Researcher: The target is an archease domain-containing protein from Methanomicrobiales: MSIEELPHTADVRRRIRAESREELFSLAAKAMFAVLYPGKCDVWSEKTMTIDADDPEDLLWEFLSDLLYISEVESFVVCETVIRFTGSGLIATLRGEPFQREKHEGGREIKGVSLSGLSIQTTGDMMSCDIIFDI

The starting binder is a nanobody: EVQLVESGGGLVQAGGSLRLFCAASGFTLSKYDNAWLRQAPGKRREWVALIRRKGRIRYADSVKDRFTISRDNAKNTVSLQMNSLKPEDTAIYFCARFDKYEGSLWGQGTQVTVSS

Predicted structure:
Amino acid sequence: MSIEELPHTADVRRRIRAESREELFSLAAKAMFAVLYPGKCDVWSEKTMTIDADDPEDLLWEFLSDLLYISEVESFVVCETVIRFTGSGLIATLRGEPFQREKHEGGREIKGVSLSGLSIQTTGDMMSCDIIFDI
Amino acid sequence: EVQLVESGGGLVQAGGSLRLFCAASGFTLSKYDNAWLRQAPGKRREWVALIRRKGRIRYADSVKDRFTISRDNAKNTVSLQMNSLKPEDTAIYFCARFDKYEGSLWGQGTQVTVSS
Repeated sequence: MSIEELPHTADVRRRIRAESREELFSLAAKAMFAVLYPGKCDVWSEKTMTIDADDPEDLLWEFLSDLLYISEVESFVVCETVIRFTGSGLIATLRGEPFQREKHEGGREIKGVSLSGLSIQTTGDMMSCDIIFDI
Repeated sequence: EVQLVESGGGLVQAGGSLRLFCAASGFTLSKYDNAWLRQAPGKRREWVALIRRKGRIRYADSVKDRFTISRDNAKNTVSLQMNSLKPEDTAIYFCARFDKYEGSLWGQGTQVTVSS
């Protein structure tokens, strides 16, 4: 007779803390790519994306979702992001490289990105958000 | 009950066409990002086409100019028109939707087999 802990499908939840909105978004993106591609990342090329959104949580979700879509559709591993906020959203420079199986395998598939509640908070000089990666 | 159901799969000769449909029940599809993905035997799941709730569309390079994603709000469906099919398009095709707070929802898939 035994009781075994079965493998369970669980979302990956990450709390991001930052001193600026640019840093918050950049760290959130890095957290996502660490799940997808846990190995080494070297910058060999850049891509640009533009996101428009209605509010800060919508902007964060639109940004992270489009990063996931670009990463999967264009097989691109993002090492870092440089973000400039605009009156209607943001422009991001994605710095990274093409996916290479030997270098970038070993991560987990992300089926979707969501936010926990109204998740962008400011306490003192720090900003934070909780991000859910649907595995 | 909230679900996505794919249909329209089948066997087709190379060079032929198929149209896949994804019907949503229990929610309004156009309030979400919608996508088609596929998985061939022994391969990783691959994103094929995506339409964002605000209308932007993305295609994988391997299907660009051959596949067209569209959304019919009146019928609450998303579809994938697949032209000039190749044997390497053989896979199970999945419909999915994504939300800021509700996460992802996936259909069960429909088989597409392209014979040479």

How does it sit?

Modeller: The structures are computed rather than measured, so every binding effect is a prediction. Numbering runs sequentially along each chain, not by an antibody scheme.

The binder's CDR2 loop sets Arg52, Arg53, Lys54 and Arg58 against an acidic target helix bearing Asp58, Glu62 and Asp66. Binder Asp33, Trp47 and Leu50 gather around target Tyr69, while CDR3 lies along the target strand from Lys111 to Leu115.

Researcher: In CDR2, Leu50 rests on target Tyr69, and Arg58 pairs with target Asp66 and touches Ile70. True or false: L50P+R58E strengthens binding.

Modeller: True, predicted binding improves, making this the current lead. Pro50 touches target Tyr69 and Val73, while Glu58 trades the old contacts for Val73. Framework Arg44 and Arg45 also reach target Glu109. This mutant alone cannot show which change helps.

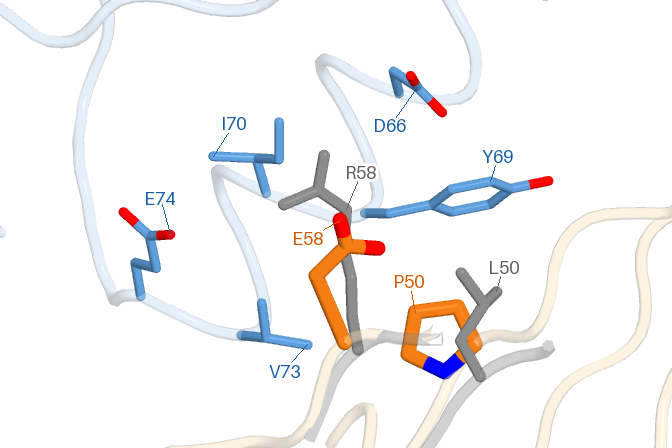
L50P+R58E near target Asp66, Tyr69 and Val73, with old side chains gray, new ones orange and target residues blue. Only one of the repeated predictions is pictured each time, with dashes for its possible hydrogen bonds; some don't hold up in repeat predictions, and the text doesn't count them.

Researcher: Binder Arg53 forms salt bridges with target Asp58 and Glu62, while Asp99 in CDR3 only grazes target Trp61, Val113 and Ser114. Can R53K+D99M out-bind the current lead?

Modeller: No, it is predicted to fall far short, with no reliable placement on the target. Lysine may bridge two carboxylates less well than arginine's broad guanidinium, but losing Asp99 could also matter.

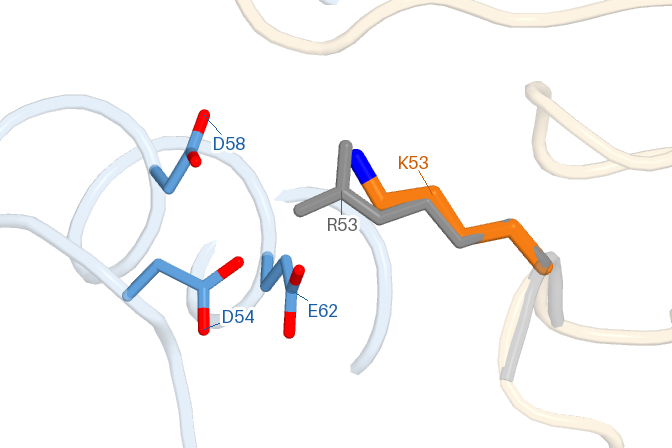
R53K overlaid on the earlier pose, near target Asp58 and Glu62.

Researcher: Asp33 in CDR1 touches target Trp61 and hydrogen-bonds to Tyr69, which binder Pro50 also contacts. Does D33Y+P50G improve or worsen binding?

Modeller: It greatly worsens predicted binding, and the pose becomes uncertain. Tyrosine may crowd the site, while glycine gives up proline's packing surface and rigidity.

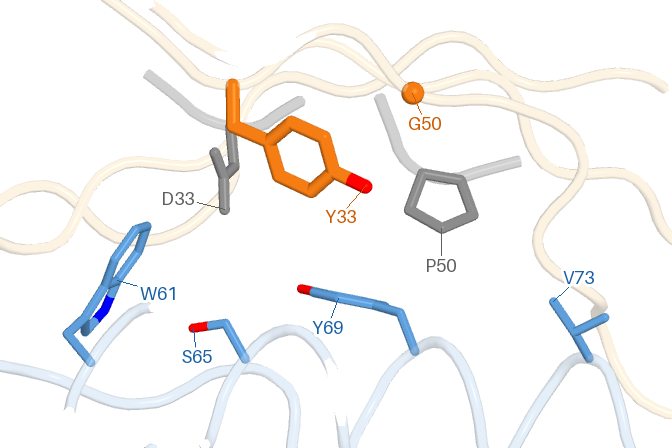
D33Y+P50G beside target Trp61, Tyr69 and Val73.

Researcher: Arg56 in CDR2 pairs with target Asp66, and binder Asp99 makes only glancing contact. How does R56K+D99I compare with the current lead in affinity?

Modeller: Its predicted affinity is far lower, and no dependable pose emerges. A poorer salt bridge or a disturbed CDR3 could be responsible.

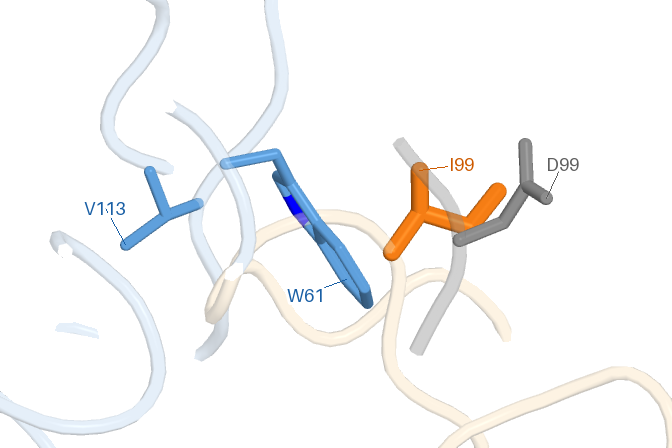
D99I overlaid on the earlier pose, near target Trp61 and Val113.

Researcher: Ser104 in CDR3 hydrogen-bonds to target Asp134. Give me a call on R56K+S104W, with that same arginine swap: keep, cut or indifferent?

Modeller: Cut; modelled binding is much worse, with no trustworthy placement. Tryptophan probably fits poorly where a small hydroxyl served, though R56K remains a suspect too.

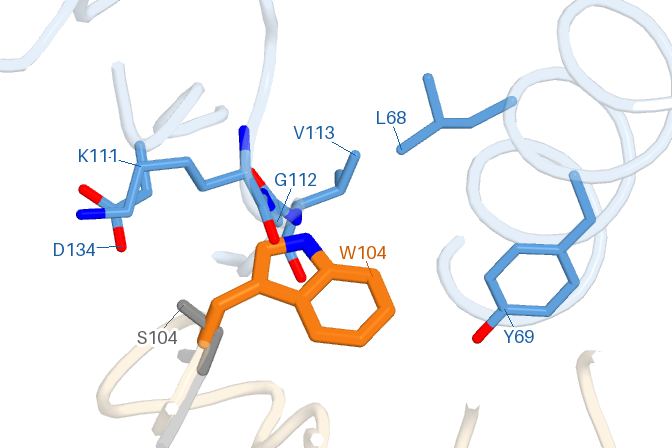
S104W overlaid on the earlier pose, near target Lys111 and Asp134.

Researcher: Binder Glu58 lies against target Val73. Will E58R let the binder engage more strongly?

Modeller: Yes, more strongly in the prediction, and it becomes the current lead. Arg58 regains the salt bridge to target Asp66 and the contact with Ile70, and binder Arg52 settles against target Glu62. A positive charge likely suits this acidic helix. Only L50P now differs from the start, so the proline is beneficial by itself.

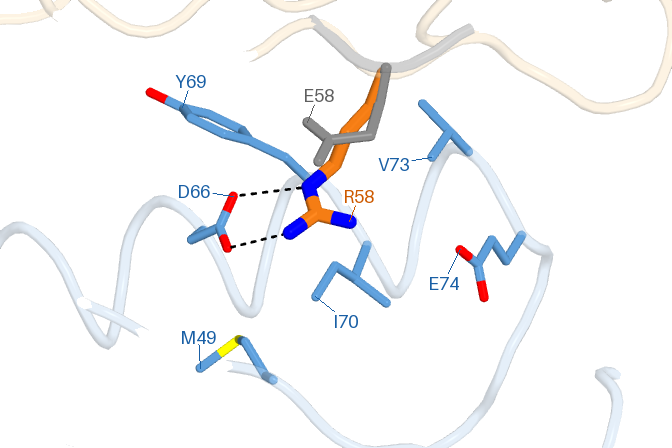
E58R beside target Asp66, Ile70 and Val73.

Researcher: Binder Arg52 contacts target Glu62, Asp66 and Tyr69. Lys100 in CDR3 pairs with target Asp58, lies against Trp61 and shares a backbone hydrogen bond with Leu115. True or false: R52G+K100L strengthens binding.

Modeller: False; predicted binding gets far weaker, and the pose is unresolved. Removing two positive side chains probably costs anchors on the acidic helix.

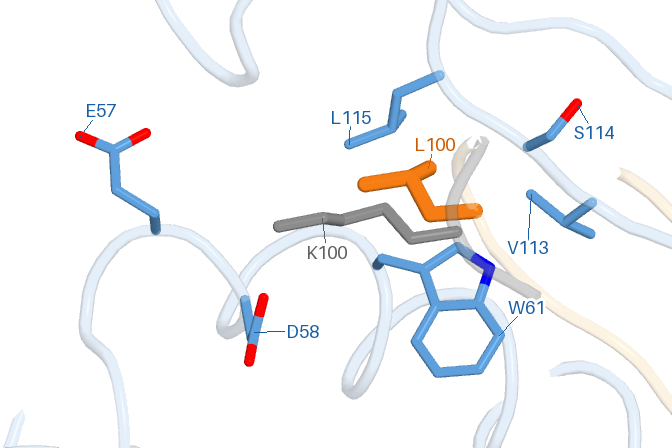
K100L overlaid on the earlier pose, near target Asp58, Trp61 and Leu115.

Researcher: In CDR3, Phe98 rests on target Gly112, and Tyr101 brushes target Ser114, Leu115 and Gly117. Can F98N+Y101K out-bind the current lead?

Modeller: Yes, it is predicted to, and both changes carry forward. Asn98 hydrogen-bonds to target Tyr69 and the backbone of Lys111, while binder Arg52 gains a salt bridge to target Glu62. Lys101 finds no lasting partner. The new hydrogen bonds are a plausible reason, but the added positive charge could also contribute.

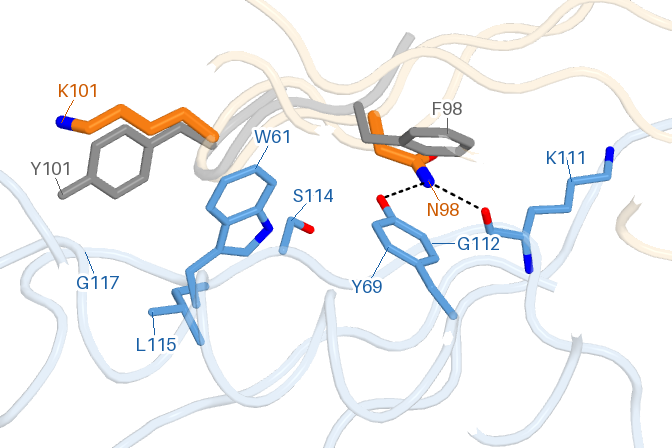
F98N+Y101K near target Tyr69, Lys111, Gly112 and Leu115.

Researcher: Binder Pro50 touches target Tyr69 and Val73, while binder Ser104 meets target Lys111 and hydrogen-bonds to Asp134. Does P50S+S104V improve or worsen binding?

Modeller: It sharply worsens predicted binding, leaving no convincing pose. Valine lacks the hydroxyl that bonded to the target, and serine may replace proline's nonpolar surface poorly.

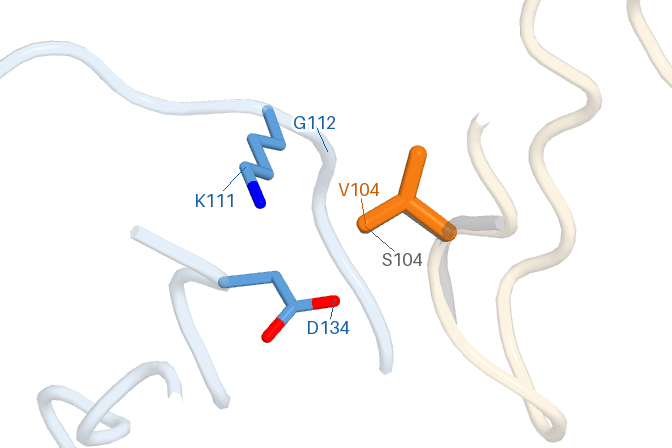
S104V overlaid on the earlier pose, near target Lys111 and Asp134.

Researcher: Binder Arg52 and Arg53 together form salt bridges to target Asp58, Glu62 and Asp66. How does R52H+R53V compare with the current lead?

Modeller: It falls short in predicted affinity. His52 hydrogen-bonds to target Glu62, but Val53 makes no stable contact, and binder Lys54, Arg56 and Asn98 lose hydrogen bonds to the target backbone. Histidine's bond apparently cannot replace the salt bridges.

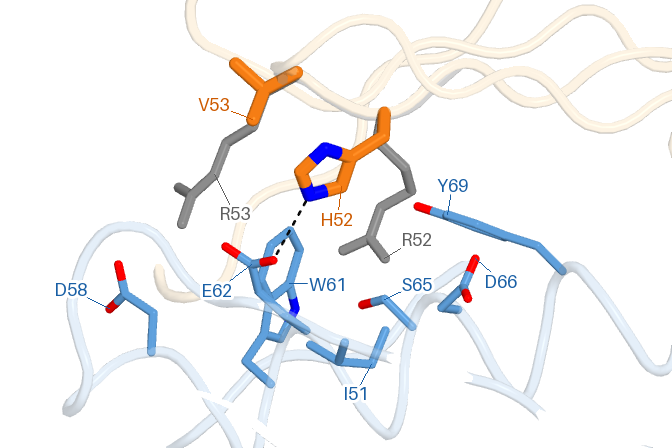
R52H+R53V beside target Asp58, Glu62 and Asp66.

Researcher: Binder Arg52 and Arg58 both pair with target Asp66, and touch its neighbours Tyr69 and Ile70 respectively. R52Y+R58F: keep, cut or indifferent?

Modeller: Cut; computed binding drops steeply, and the binder cannot be placed with confidence. Aromatic rings offer packing, but presumably cannot stand in for the charges.

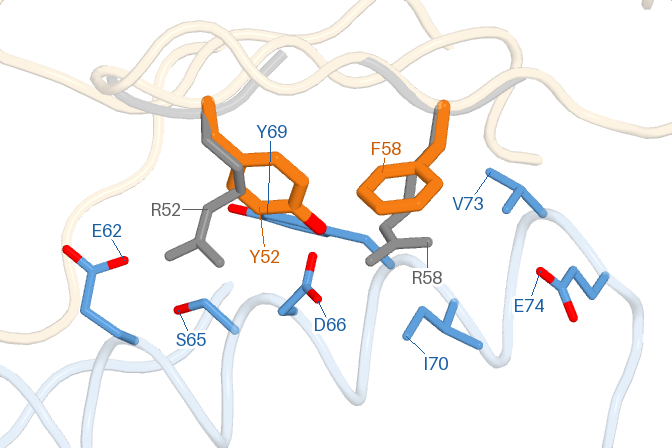
R52Y+R58F overlaid on the earlier pose, near target Asp66, Tyr69 and Ile70.

Researcher: Binder Asp33 and Pro50 still both contact target Tyr69. Will D33V+P50R make the binder engage more strongly?

Modeller: No, far less strongly by prediction, with no clear pose. Valine cannot make aspartate's hydrogen bond, and arginine may be too long for the space proline fills.

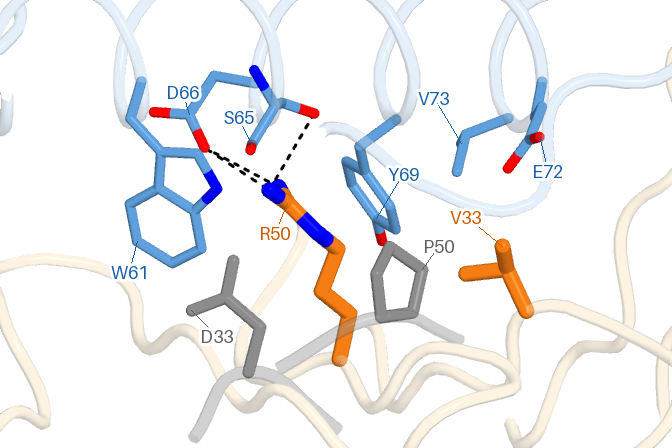
D33V+P50R near target Trp61, Tyr69 and Val73.

Researcher: Binder Arg53 pairs with target Asp58 and Glu62, and binder Ser104 bonds to target Asp134. True or false: R53Y+S104R strengthens binding.

Modeller: False; modelled binding is much weaker. Tyr53 hydrogen-bonds to target Glu62, and Arg104 to the backbone of target Asp134 and Ile135, but neither forms a salt bridge. Framework Arg44 and Arg45 also lose theirs to target Glu109. The lost charge pairs probably outweigh the new bonds.

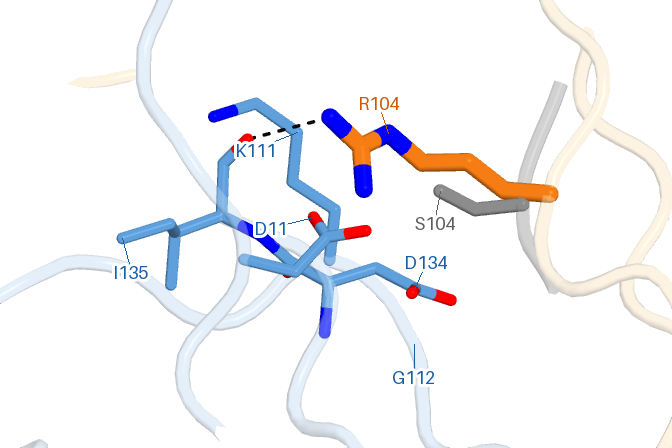
S104R beside target Lys111, Asp134 and Ile135.

Researcher: Binder Asp99 skims the target, while Lys100 holds target Asp58, Trp61 and Leu115. Can D99T+K100R out-bind the current lead?

Modeller: No, the prediction puts it far behind. Both new residues keep the old contacts, and only binder Arg53's packing against target Trp61 disappears. The contacts do not explain so large a drop.

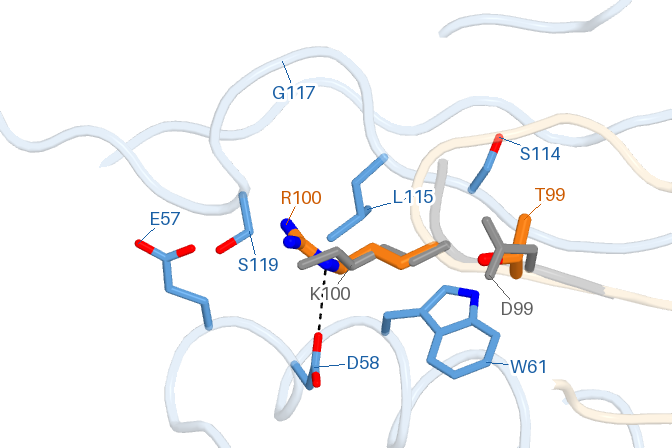
D99T+K100R near target Asp58, Trp61 and Leu115.

Researcher: Binder Arg58 still pairs with target Asp66 and touches Ile70. How does R58E alone compare with the current lead?

Modeller: Its predicted affinity is lower. Glu58 shifts to target Val73, and binder Arg52 loses its hold on target Glu62. Repulsion from the acidic helix is the likely cause, suggesting that the first mutant improved despite this change.

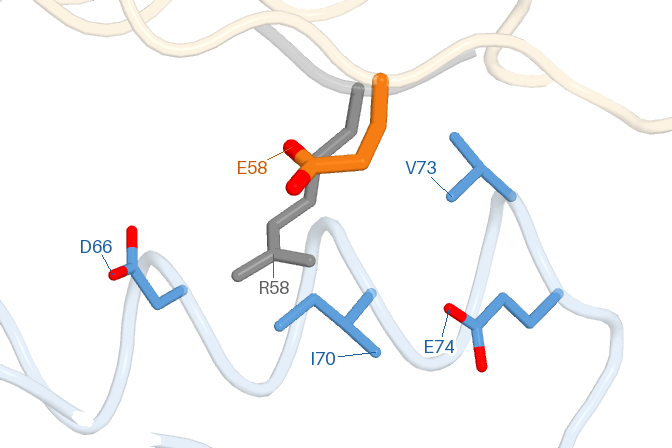
R58E beside target Asp66, Ile70 and Val73.

Researcher: Binder Asn98 hydrogen-bonds to target Tyr69 and Lys111, while binder Asp99 makes only light contact. Your call on N98G+D99A: keep, cut or indifferent?

Modeller: Cut; expected binding is far worse. Gly98 scarcely reaches target Tyr69, Ala99 meets target Gly112, and several framework contacts with target Glu109 vanish. Lost hydrogen bonds and a looser CDR3 may both contribute.

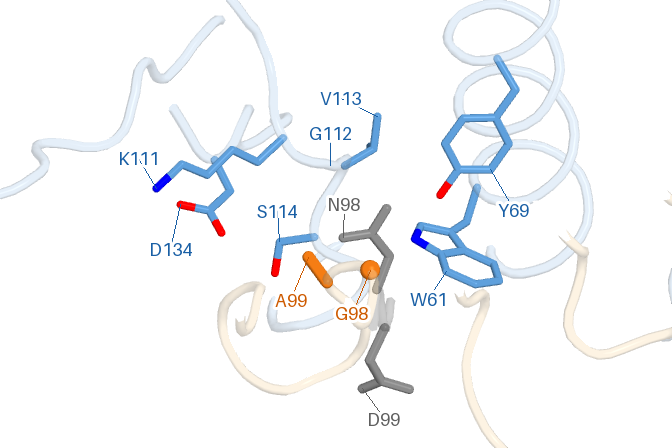
N98G+D99A near target Tyr69, Lys111 and Gly112.

Researcher: Which design is best overall?

Modeller: The one carrying L50P+F98N+Y101K: EVQLVESGGGLVQAGGSLRLFCAASGFTLSKYDNAWLRQAPGKRREWVAPIRRKGRIRYADSVKDRFTISRDNAKNTVSLQMNSLKPEDTAIYFCARNDKKEGSLWGQGTQVTVSS

It is predicted to bind far better than the start, with a confidently modelled interface.

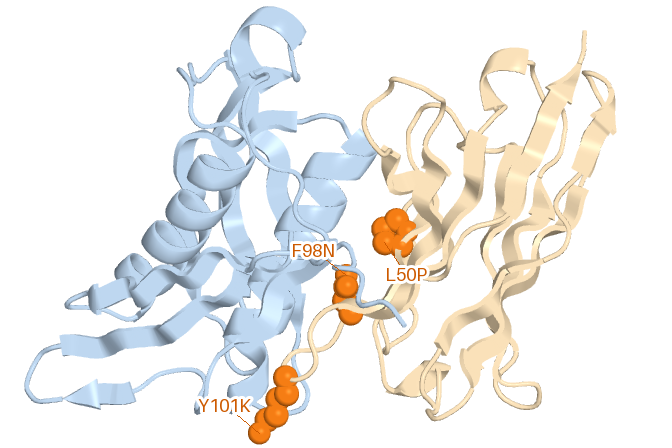
The final complex, with the target pale blue, the binder pale orange and the L50P+F98N+Y101K side chains as orange spheres.

Researcher: What does this target want from a binder?

Modeller: The predictions favor positive side chains facing target Asp58, Glu62 and Asp66: arginines at binder positions 52, 53, 56 and 58, and lysine at 100. The evidence is cleanest for Arg58, which is changed alone. Around target Tyr69, they favor compact binder residues, with Pro50 for packing and Asp33 and Asn98 for hydrogen bonds, although Asn98's benefit cannot be separated from Lys101's. Small, polar binder Ser104 suits target Asp134, and framework Arg44 and Arg45 pair with target Glu109.

They disfavor acidic or neutral replacements for the CDR2 arginines, and bulk at binder positions 33, 50 and 104. Mutants that swap lysine and arginine, or replace binder Asp99, also fare much worse, but each carries a second change, so those are cautions rather than isolated effects.